The binder covers a mostly helical surface of an HTH Crp-type domain-containing protein from Burkholderiales. Arginines are plentiful here, interspersed with a few acidic residues and exposed nonpolar side chains, and short loops adjoin the helices.

The target sequence is: MNCRPHCAACCTAPSISSPIPGMPHGEAVAFQRLDQRLATCLLGRGSPITTTHQALADELGTVREMVTRLLKRFEQAGWLQLGRERITVLDARALRELAQGPV

The starting binder, a 91-residue miniprotein, is: SEEEELDRFERLVKRASPEQRQALADRFIRMARRGRNLSRLFDVFLAIMMNLPLSKSTLERAARVLREKAGEDDERAQRAVDAFEREIRAL

Folding the sequences together gives this model.
């Protein structure tokens, strides 16, 4: 009813279905925060990840600048290392904890 | 300077206790109203969204200030605010 179904489908194509325990919710399509969705996207790929920040932004339904900011924060936390069109995951457990945490 | 103030504020956001969350959000809104460095304001707002469990209404107030500062002619800034607002609506 609100948006067209496709406005969230490709951008939130989860590698893991995340049913919310208990009652049905209006957020049943797993609308995680953007940082959580980015972490999920990275975990769903084998490291090292060959991609661009723009390609990730397109996949996540956001803009390149947001992805760049988030990736730099993950790098500062020591969870990954950024290279030219390459992302190397250094701490997959930290990314998983973020992705599975509360919204 | 504004950049030094925002850097110190971001460090506070990352270590904030739950009791501090609303006060820090209100302080950010005041800083954003007088701030000139939009890129750094966006960085700090992202840190707020990642670290402080705030209500939609509080986040919407902050995003509204950032949209007002972005102005109609800065398409990159407008797209960034659109992305923030989309994330807030999904909460």
């Amino acid at each position: 009813m609100n948006c067209r179904p496709h406005c969230a489908a490709c951008c939130t194509a989860p590698s893991i279905s995340s049913p919310i325990p208990g009652m049905p919710h209006g957020e049943a399509v797993a609308f995680q925060r953007l940082d959580q969705r980015l972490a999920t996207c990275l975990l769903g790929r084998g490291s090292p990840i060959t991609t661009t920040h723009q390609a990730l932004a397109d996949e996540l339904g956001t803009v390149r600048e947001m992805v760049t900011r988030l990736l730099k924060r993950f790098e500062q936390a020591g969870w990954l290392q950024l290279g030219r069109e390459r992302i190397t995951v250094l701490d997959a457990r930290a990314l998983r904890e973020l992705a599975q945490g509360p919204v | 300077s504004e950049e030094e103030e925002l850097d110190r504020f971001e460090r506070l956001v990352k270590r904030a206790s739950p009791e501090q969350r609303q006060a820090l959000a209100d302080r950010f809104i005041r800083m954003a109203r007088r701030g000139r460095n939009l890129s750094r304001l966006f960085d700090v707002f992202l840190a707020i969204m990642m670290n402080l469990p705030l209500s939609k209404s509080t986040l919407e107030r902050a995003a509204r200030v950032l949209r007002e500062k972005a102005g109609e002619d800065d398409e990159r800034a407008q797209r960034a605010v659109d992305a923030f607002e989309r994330e807030i609506r999904a909460l």

Binding has not been measured; every structure and effect described here is a computational prediction. At the outset, the binder's first helix reaches target R73, its third lies across target R69, L70 and R73, and its fifth runs from target E65 and M66 to L34 and R37. Each candidate carries substitutions in the binder and is compared with the parent, the best design up to that point.

## Candidate 1: A80Q

Binder A80, in the fifth helix, has no consistent contact with the target. A80Q is expected to improve binding greatly, and the candidate becomes the parent. The glutamine grazes target E65, M66 and R69, while binder L46 gains contact with target M66 and binder M50 with target R33. A backbone hydrogen bond between binder D43 and target R73 is lost. The longer side chain may fill space that alanine leaves empty, though such light contacts only partly explain the gain.

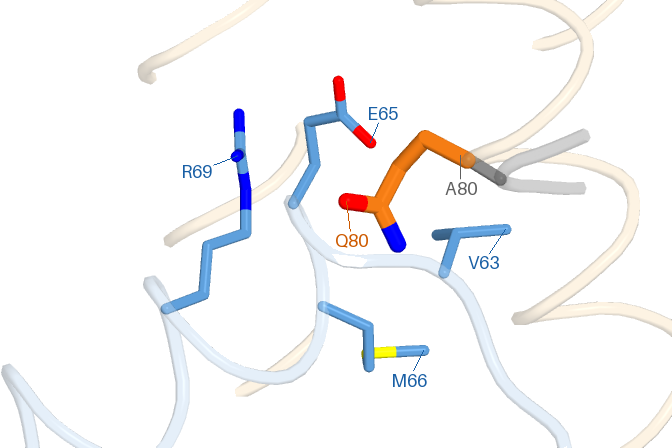
A80Q near target V63, E65, M66 and R69, with the old side chain in gray, the new one in orange and target residues in blue. Dashes in these pictures mark polar contacts in a single prediction; some don't hold up in repeat predictions, and the text doesn't count them.

## Candidate 2: Q80D

Q80D shortens and charges the glutamine that brushes target E65, M66 and R69. There is reason to expect that it makes binding much weaker, so Q80 stays. The aspartate forms a salt bridge with target R69 but also lies near the like charge of target E65. Its short side chain may be unable to satisfy one neighbor while avoiding the other.

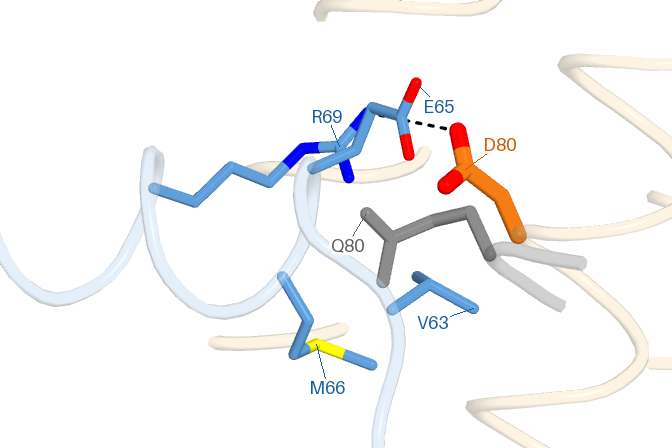
Q80D beside target V63, E65, M66 and R69.

## Candidate 3: F42L

Binder F42, in the third helix, rests against target R69. With F42L, the candidate likely ranks below the parent as a binder, and it is set aside. Leucine still touches R69 and binder Q80 settles against target E65, but binder L46 loses contact with target R73. A flat aromatic ring probably supports the arginine better than a smaller, branched side chain does.

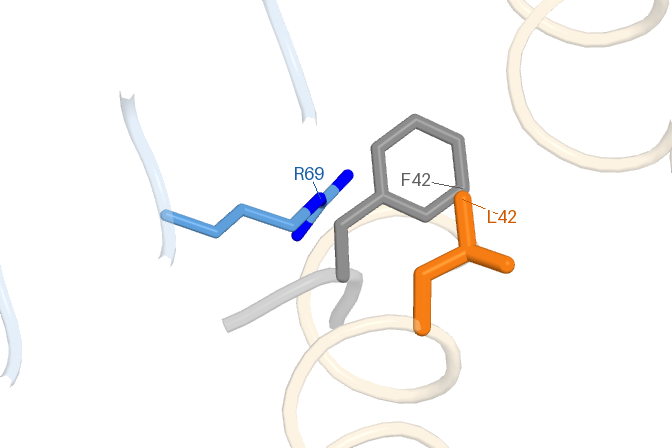
F42L next to target R69.

## Candidate 4: D43M and F84T

Binder D43 forms a salt bridge with target R69, and binder F84 lies against target M66. Together, D43M and F84T are predicted to be highly unfavorable for binding, and neither is kept. The complex can no longer be modelled reliably. Losing either the charge pair or the large nonpolar contact could be responsible.

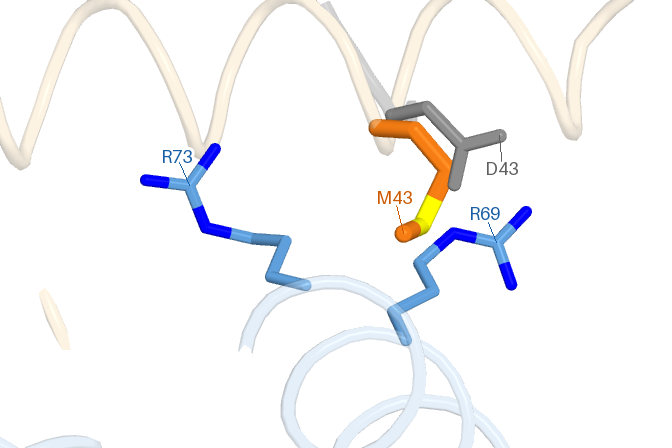
D43M near target R69 and R73, with the variant laid onto the parent's pose.

## Candidate 5: F84N

F84N changes only the fifth-helix phenylalanine that meets target M66. For this variant, binding probably deteriorates sharply, and the parent stands. Again no dependable binding arrangement emerges. Methionine's thioether pairs well with aromatic rings, and a small polar amide is presumably a poor replacement.

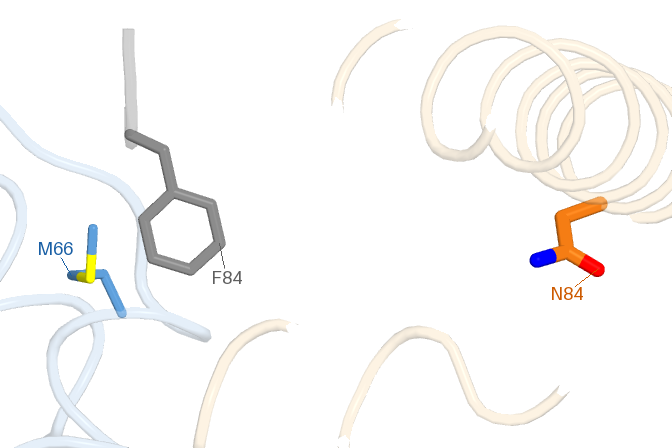
F84N near target M66, with the variant superimposed on the parent's pose.

## Candidate 6: E87D

Binder E87 leans on target L34 and forms a salt bridge with target R37. E87D is expected to weaken binding severely and is not retained. The binder's placement becomes uncertain, so no new contacts can be assigned. Aspartate keeps the charge but is one methylene shorter, which suggests that reach matters.

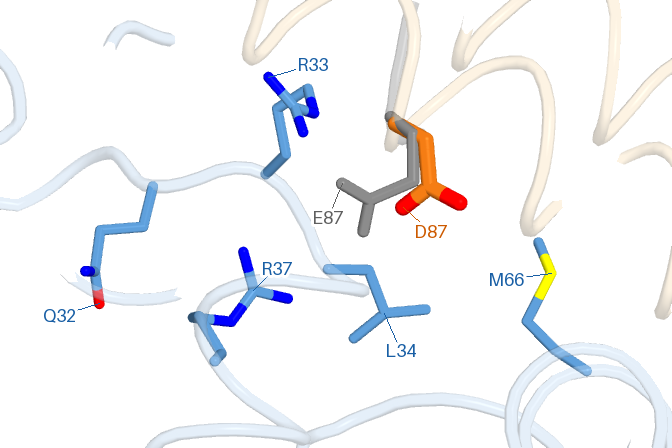
E87D near target Q32, R33, L34, R37 and M66, with the variant laid onto the parent's pose.

## Candidate 7: S39D

Binder S39, in the third helix, hydrogen-bonds to target R69 through both side-chain and backbone interactions. There is reason to expect that S39D makes binding stronger, and this candidate becomes the parent. The backbone bond remains and the aspartate forms a salt bridge with R69, although binder M50 no longer rests against target R33. The gain plausibly comes from giving the arginine a charged partner in place of a neutral hydroxyl.

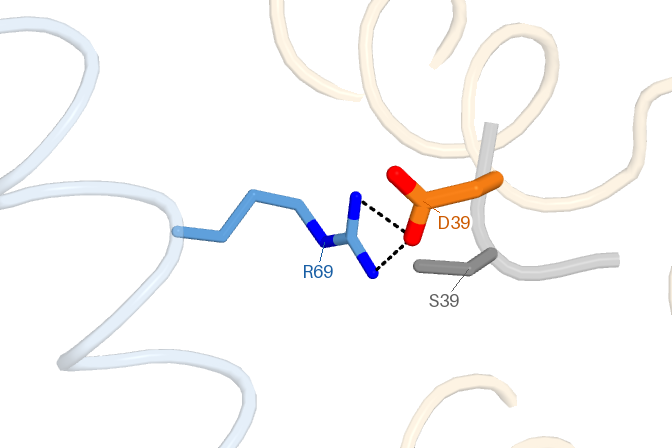
S39D next to target R69.

## Candidate 8: Q78N

Binder Q78 belongs to the fifth helix and has no lasting contact with the target. With Q78N, the candidate likely ranks alongside the parent, which is kept. Asparagine also stays clear of the target, consistent with the neutral result. A backbone hydrogen bond between binder M50 and target R33 disappears at no evident cost.

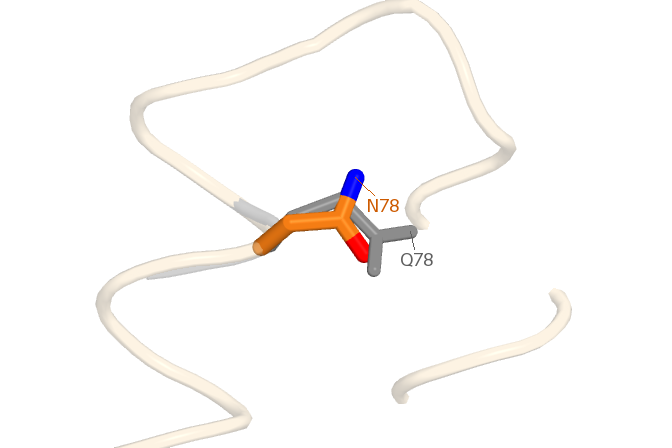
Q78N, with no target residue close enough to be drawn.

## Candidate 9: R76H and R86S

Binder R76 lies against target E65 and near the like charge of target R64, while binder R86 skims the target loop at G61, T62 and V63. The combination of R76H and R86S is predicted to be unfavorable for binding and is dropped. Histidine touches and hydrogen-bonds to E65, whereas serine falls out of contact with the loop. The cost could lie in the lost loop contact or in the histidine's fit; the pair does not distinguish them.

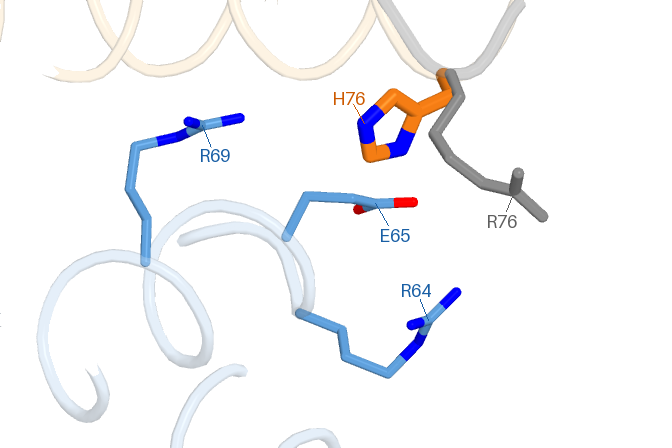
R76H beside target R64, E65 and R69.

## Candidate 10: E87Q

E87Q neutralizes the glutamate that touches target L34 and pairs with target R37. For this variant, binding probably deteriorates markedly, so E87 stays. Glutamine preserves the contact with L34 but loses the salt bridge. Because the two side chains are almost the same size, the charge appears to be what is missed.

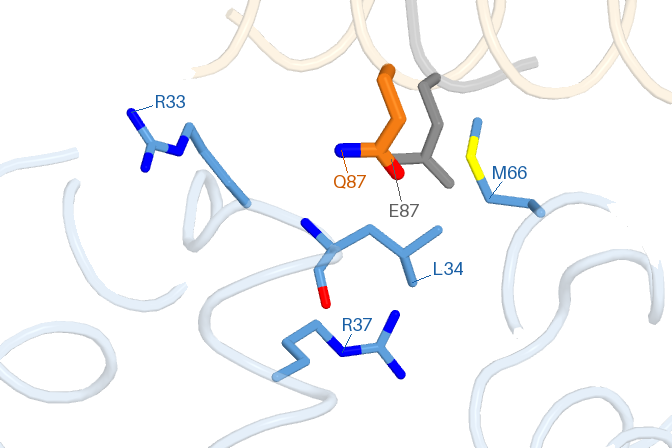
E87Q among target R33, L34, R37 and M66.

## Candidate 11: E87D

E87D is now made in the parent carrying D39, where binder E87 still engages target L34 and R37. It is expected to weaken binding greatly, and the parent is unchanged. This time the complex can be modelled: aspartate only brushes target L34 and M66 and makes no bridge to R37, while binder M50 loses contact with target R73. Together with E87Q, this implies that the position needs both length and negative charge.

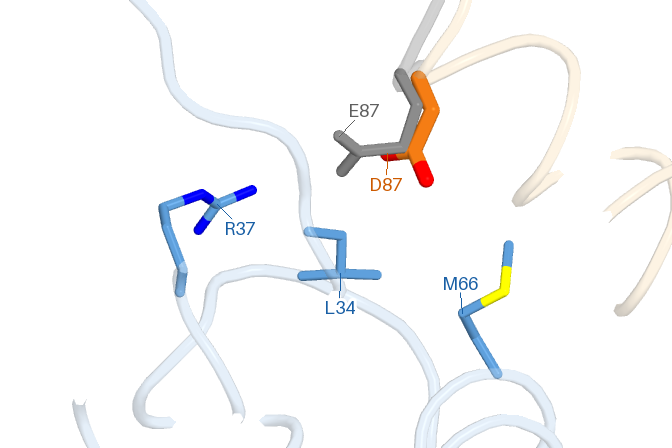
E87D near target L34, R37 and M66.

## Candidate 12: R76S and Q80E

In the current parent, binder R76 lies against target E65 and close to target R64, and binder Q80 touches and hydrogen-bonds to target R69. There is reason to expect that R76S with Q80E makes binding stronger, and both are carried forward.

Serine hydrogen-bonds to E65 and removes a positive charge from beside R64. Glutamate forms a salt bridge with R69 while lying along target E65 and M66. Binder A83 gains contact with target V63, and binder M50 loses contact with target R73. Either substitution could supply the gain. The contrast with Q80D suggests that a longer acid fits this site better, though the surrounding binder residues also differ.

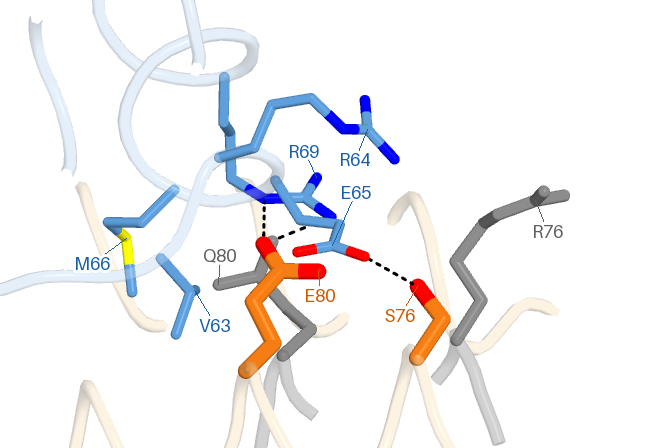
Q80E and R76S beside target V63, R64, E65, M66 and R69.

## Candidate 13: K14Q and E80Q

Binder K14, in the first helix, sits near the like charge of target R73; binder E80 bridges to target R69 and touches target E65 and M66. With K14Q and E80Q, the candidate likely ranks level with the parent and does not replace it. Q14 grazes R73, and Q80 hydrogen-bonds to R69 while staying against E65. Charge at position 80 may therefore matter less than length, unless the two substitutions offset each other.

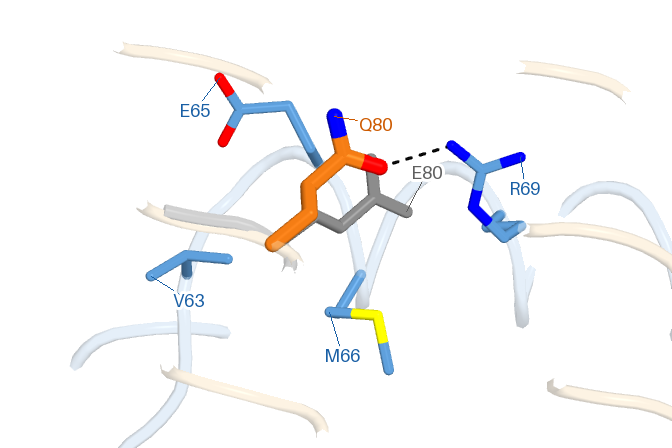
E80Q beside target V63, E65, M66 and R69.

## Candidate 14: K14E and S17R

K14E reverses the charge near target R73, and S17R alters a binder loop residue with no regular target contact. The pair is predicted to be neutral for binding, so the parent stays. E14 forms a salt bridge with R73, while R17 remains out of contact. The new bridge may add little because binder E10 already pairs with that arginine, although an opposing effect of S17R cannot be excluded.

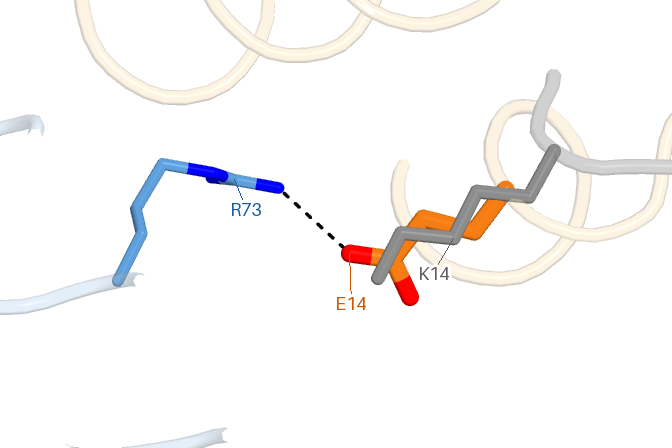
K14E next to target R73.

## Candidate 15: F84M

F84M replaces the aromatic ring lying against target M66. For this variant, binding probably deteriorates, and F84 is retained. Methionine maintains the contact with M66, and binder E80 moves against target R69. The loss is milder than with asparagine in an earlier parent, suggesting that nonpolar bulk does part of the job and a broad, rigid ring does it better.

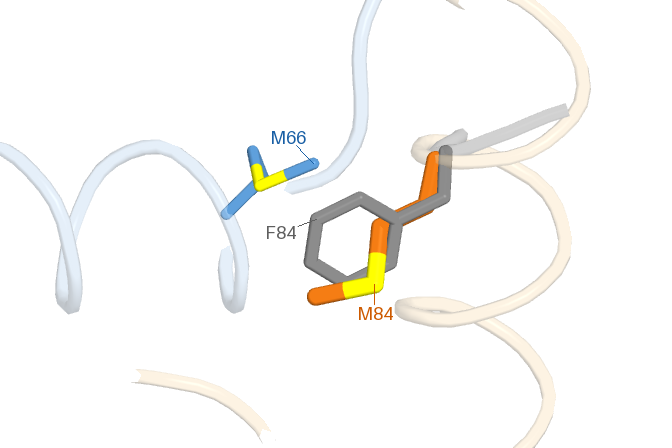
F84M against target M66.

## Candidate 16: E10I

Binder E10, in the first helix, forms a salt bridge with target R73. E10I is expected to weaken binding substantially and is discarded. Isoleucine makes only glancing contact with R73, and the backbone hydrogen bond between binder D43 and that arginine also disappears. The glutamate may both balance the charge of R73 and hold it in position for the third helix.

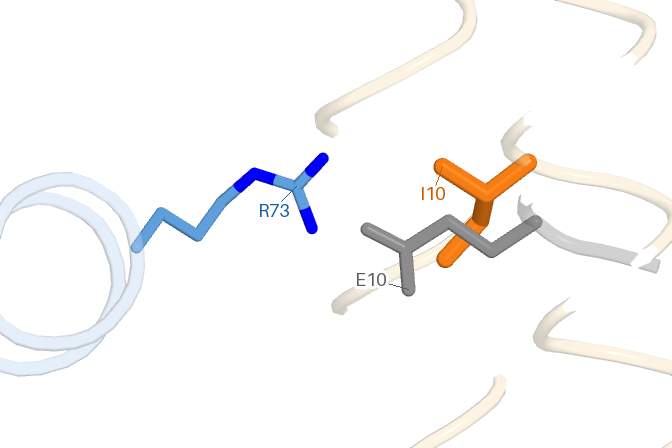
E10I next to target R73.

## Candidate 17: D43L and A47V

Binder D43 has a salt bridge to target R69 and a backbone hydrogen bond with target R73, which binder A47 lightly touches. There is reason to expect that D43L with A47V makes binding far weaker, and neither is adopted. No credible arrangement of the complex is found. Both candidates that replace D43 with a nonpolar residue fare this way, hinting that the acid matters, but each carries a second substitution. Here valine might also crowd R73.

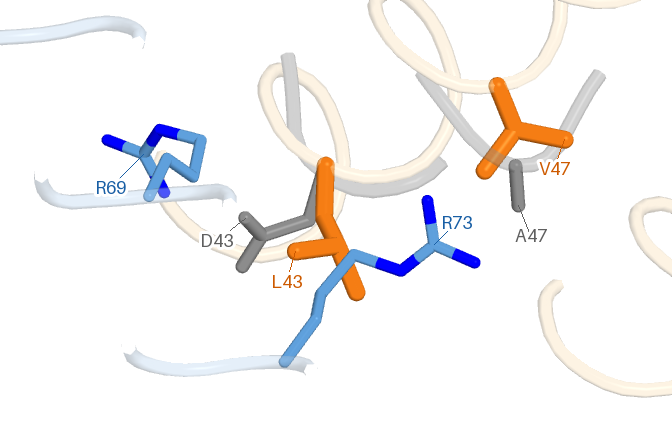
D43L and A47V near target R69 and R73, with the variant overlaid on the parent's pose.

## Candidate 18: A83N

Binder A83, in the fifth helix, nestles against target V63 and M66. With A83N, the candidate likely ranks far below the parent, which is kept. Asparagine touches target V63 and E65 and hydrogen-bonds to the latter, but the binder shifts. Binder E87 gains contacts with target T62 and M66, while hydrogen bonds from binder S76 to target E65 and from binder D43 to target R73 are lost. The larger, polar side chain probably cannot occupy alanine's space without displacing the binder.

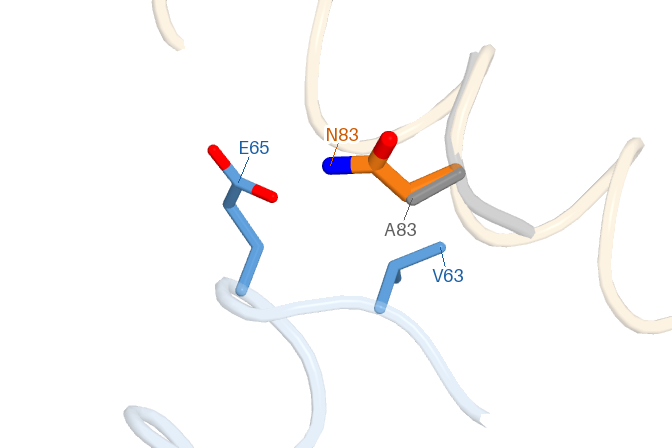
A83N near target V63 and E65, with the parent laid onto the new pose.

## What the target wants from a binder

The best design is candidate 12, which differs from the start by S39D, R76S and A80E. It is predicted to bind far better than the starting binder, through a confidently modelled interface.

Its sequence is: SEEEELDRFERLVKRASPEQRQALADRFIRMARRGRNLDRLFDVFLAIMMNLPLSKSTLERAARVLREKAGEDDESAQREVDAFEREIRAL

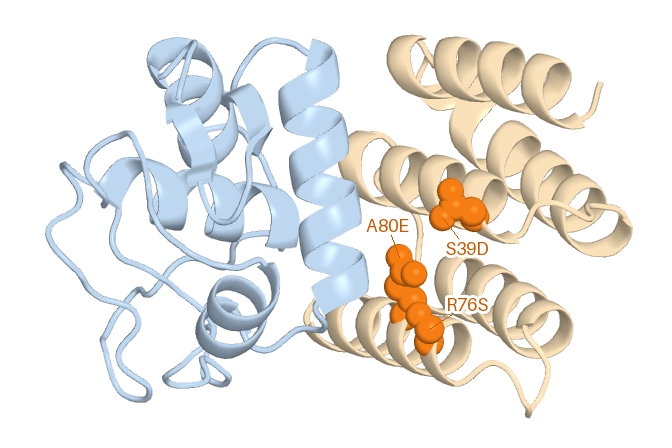
The final complex, with the target in pale blue, the binder in pale orange and side chains that differ from the start as orange spheres.

The predictions favor acids placed precisely against the target's arginines: binder E10 at target R73, binder E87 at target R37, and binder D39 at target R69. Binder D43 also pairs with R69 and seems worth preserving, though it is never changed alone. Position 80 favors a long polar side chain, glutamine or glutamate, and serine at position 76 suits target E65 in that setting.

Among nonpolar contacts, the predictions favor aromatic rings at binder positions 42 and 84, against target R69 and M66 respectively, and a small alanine at position 83 beside target V63 and M66. Binder L46 lies across target R69, L70 and R73, and binder A90 and L91 meet target F31, but these positions are untested. Binder positions 14, 17 and 78 appear tolerant of the substitutions tried.

The predictions argue against aspartate at binder position 80 or 87, loss of the acid at 10 or 87, and asparagine at 83 or 84. On this surface, an added salt bridge or hydrogen bond is expected to help only when the side chain making it also fits among its neighbors.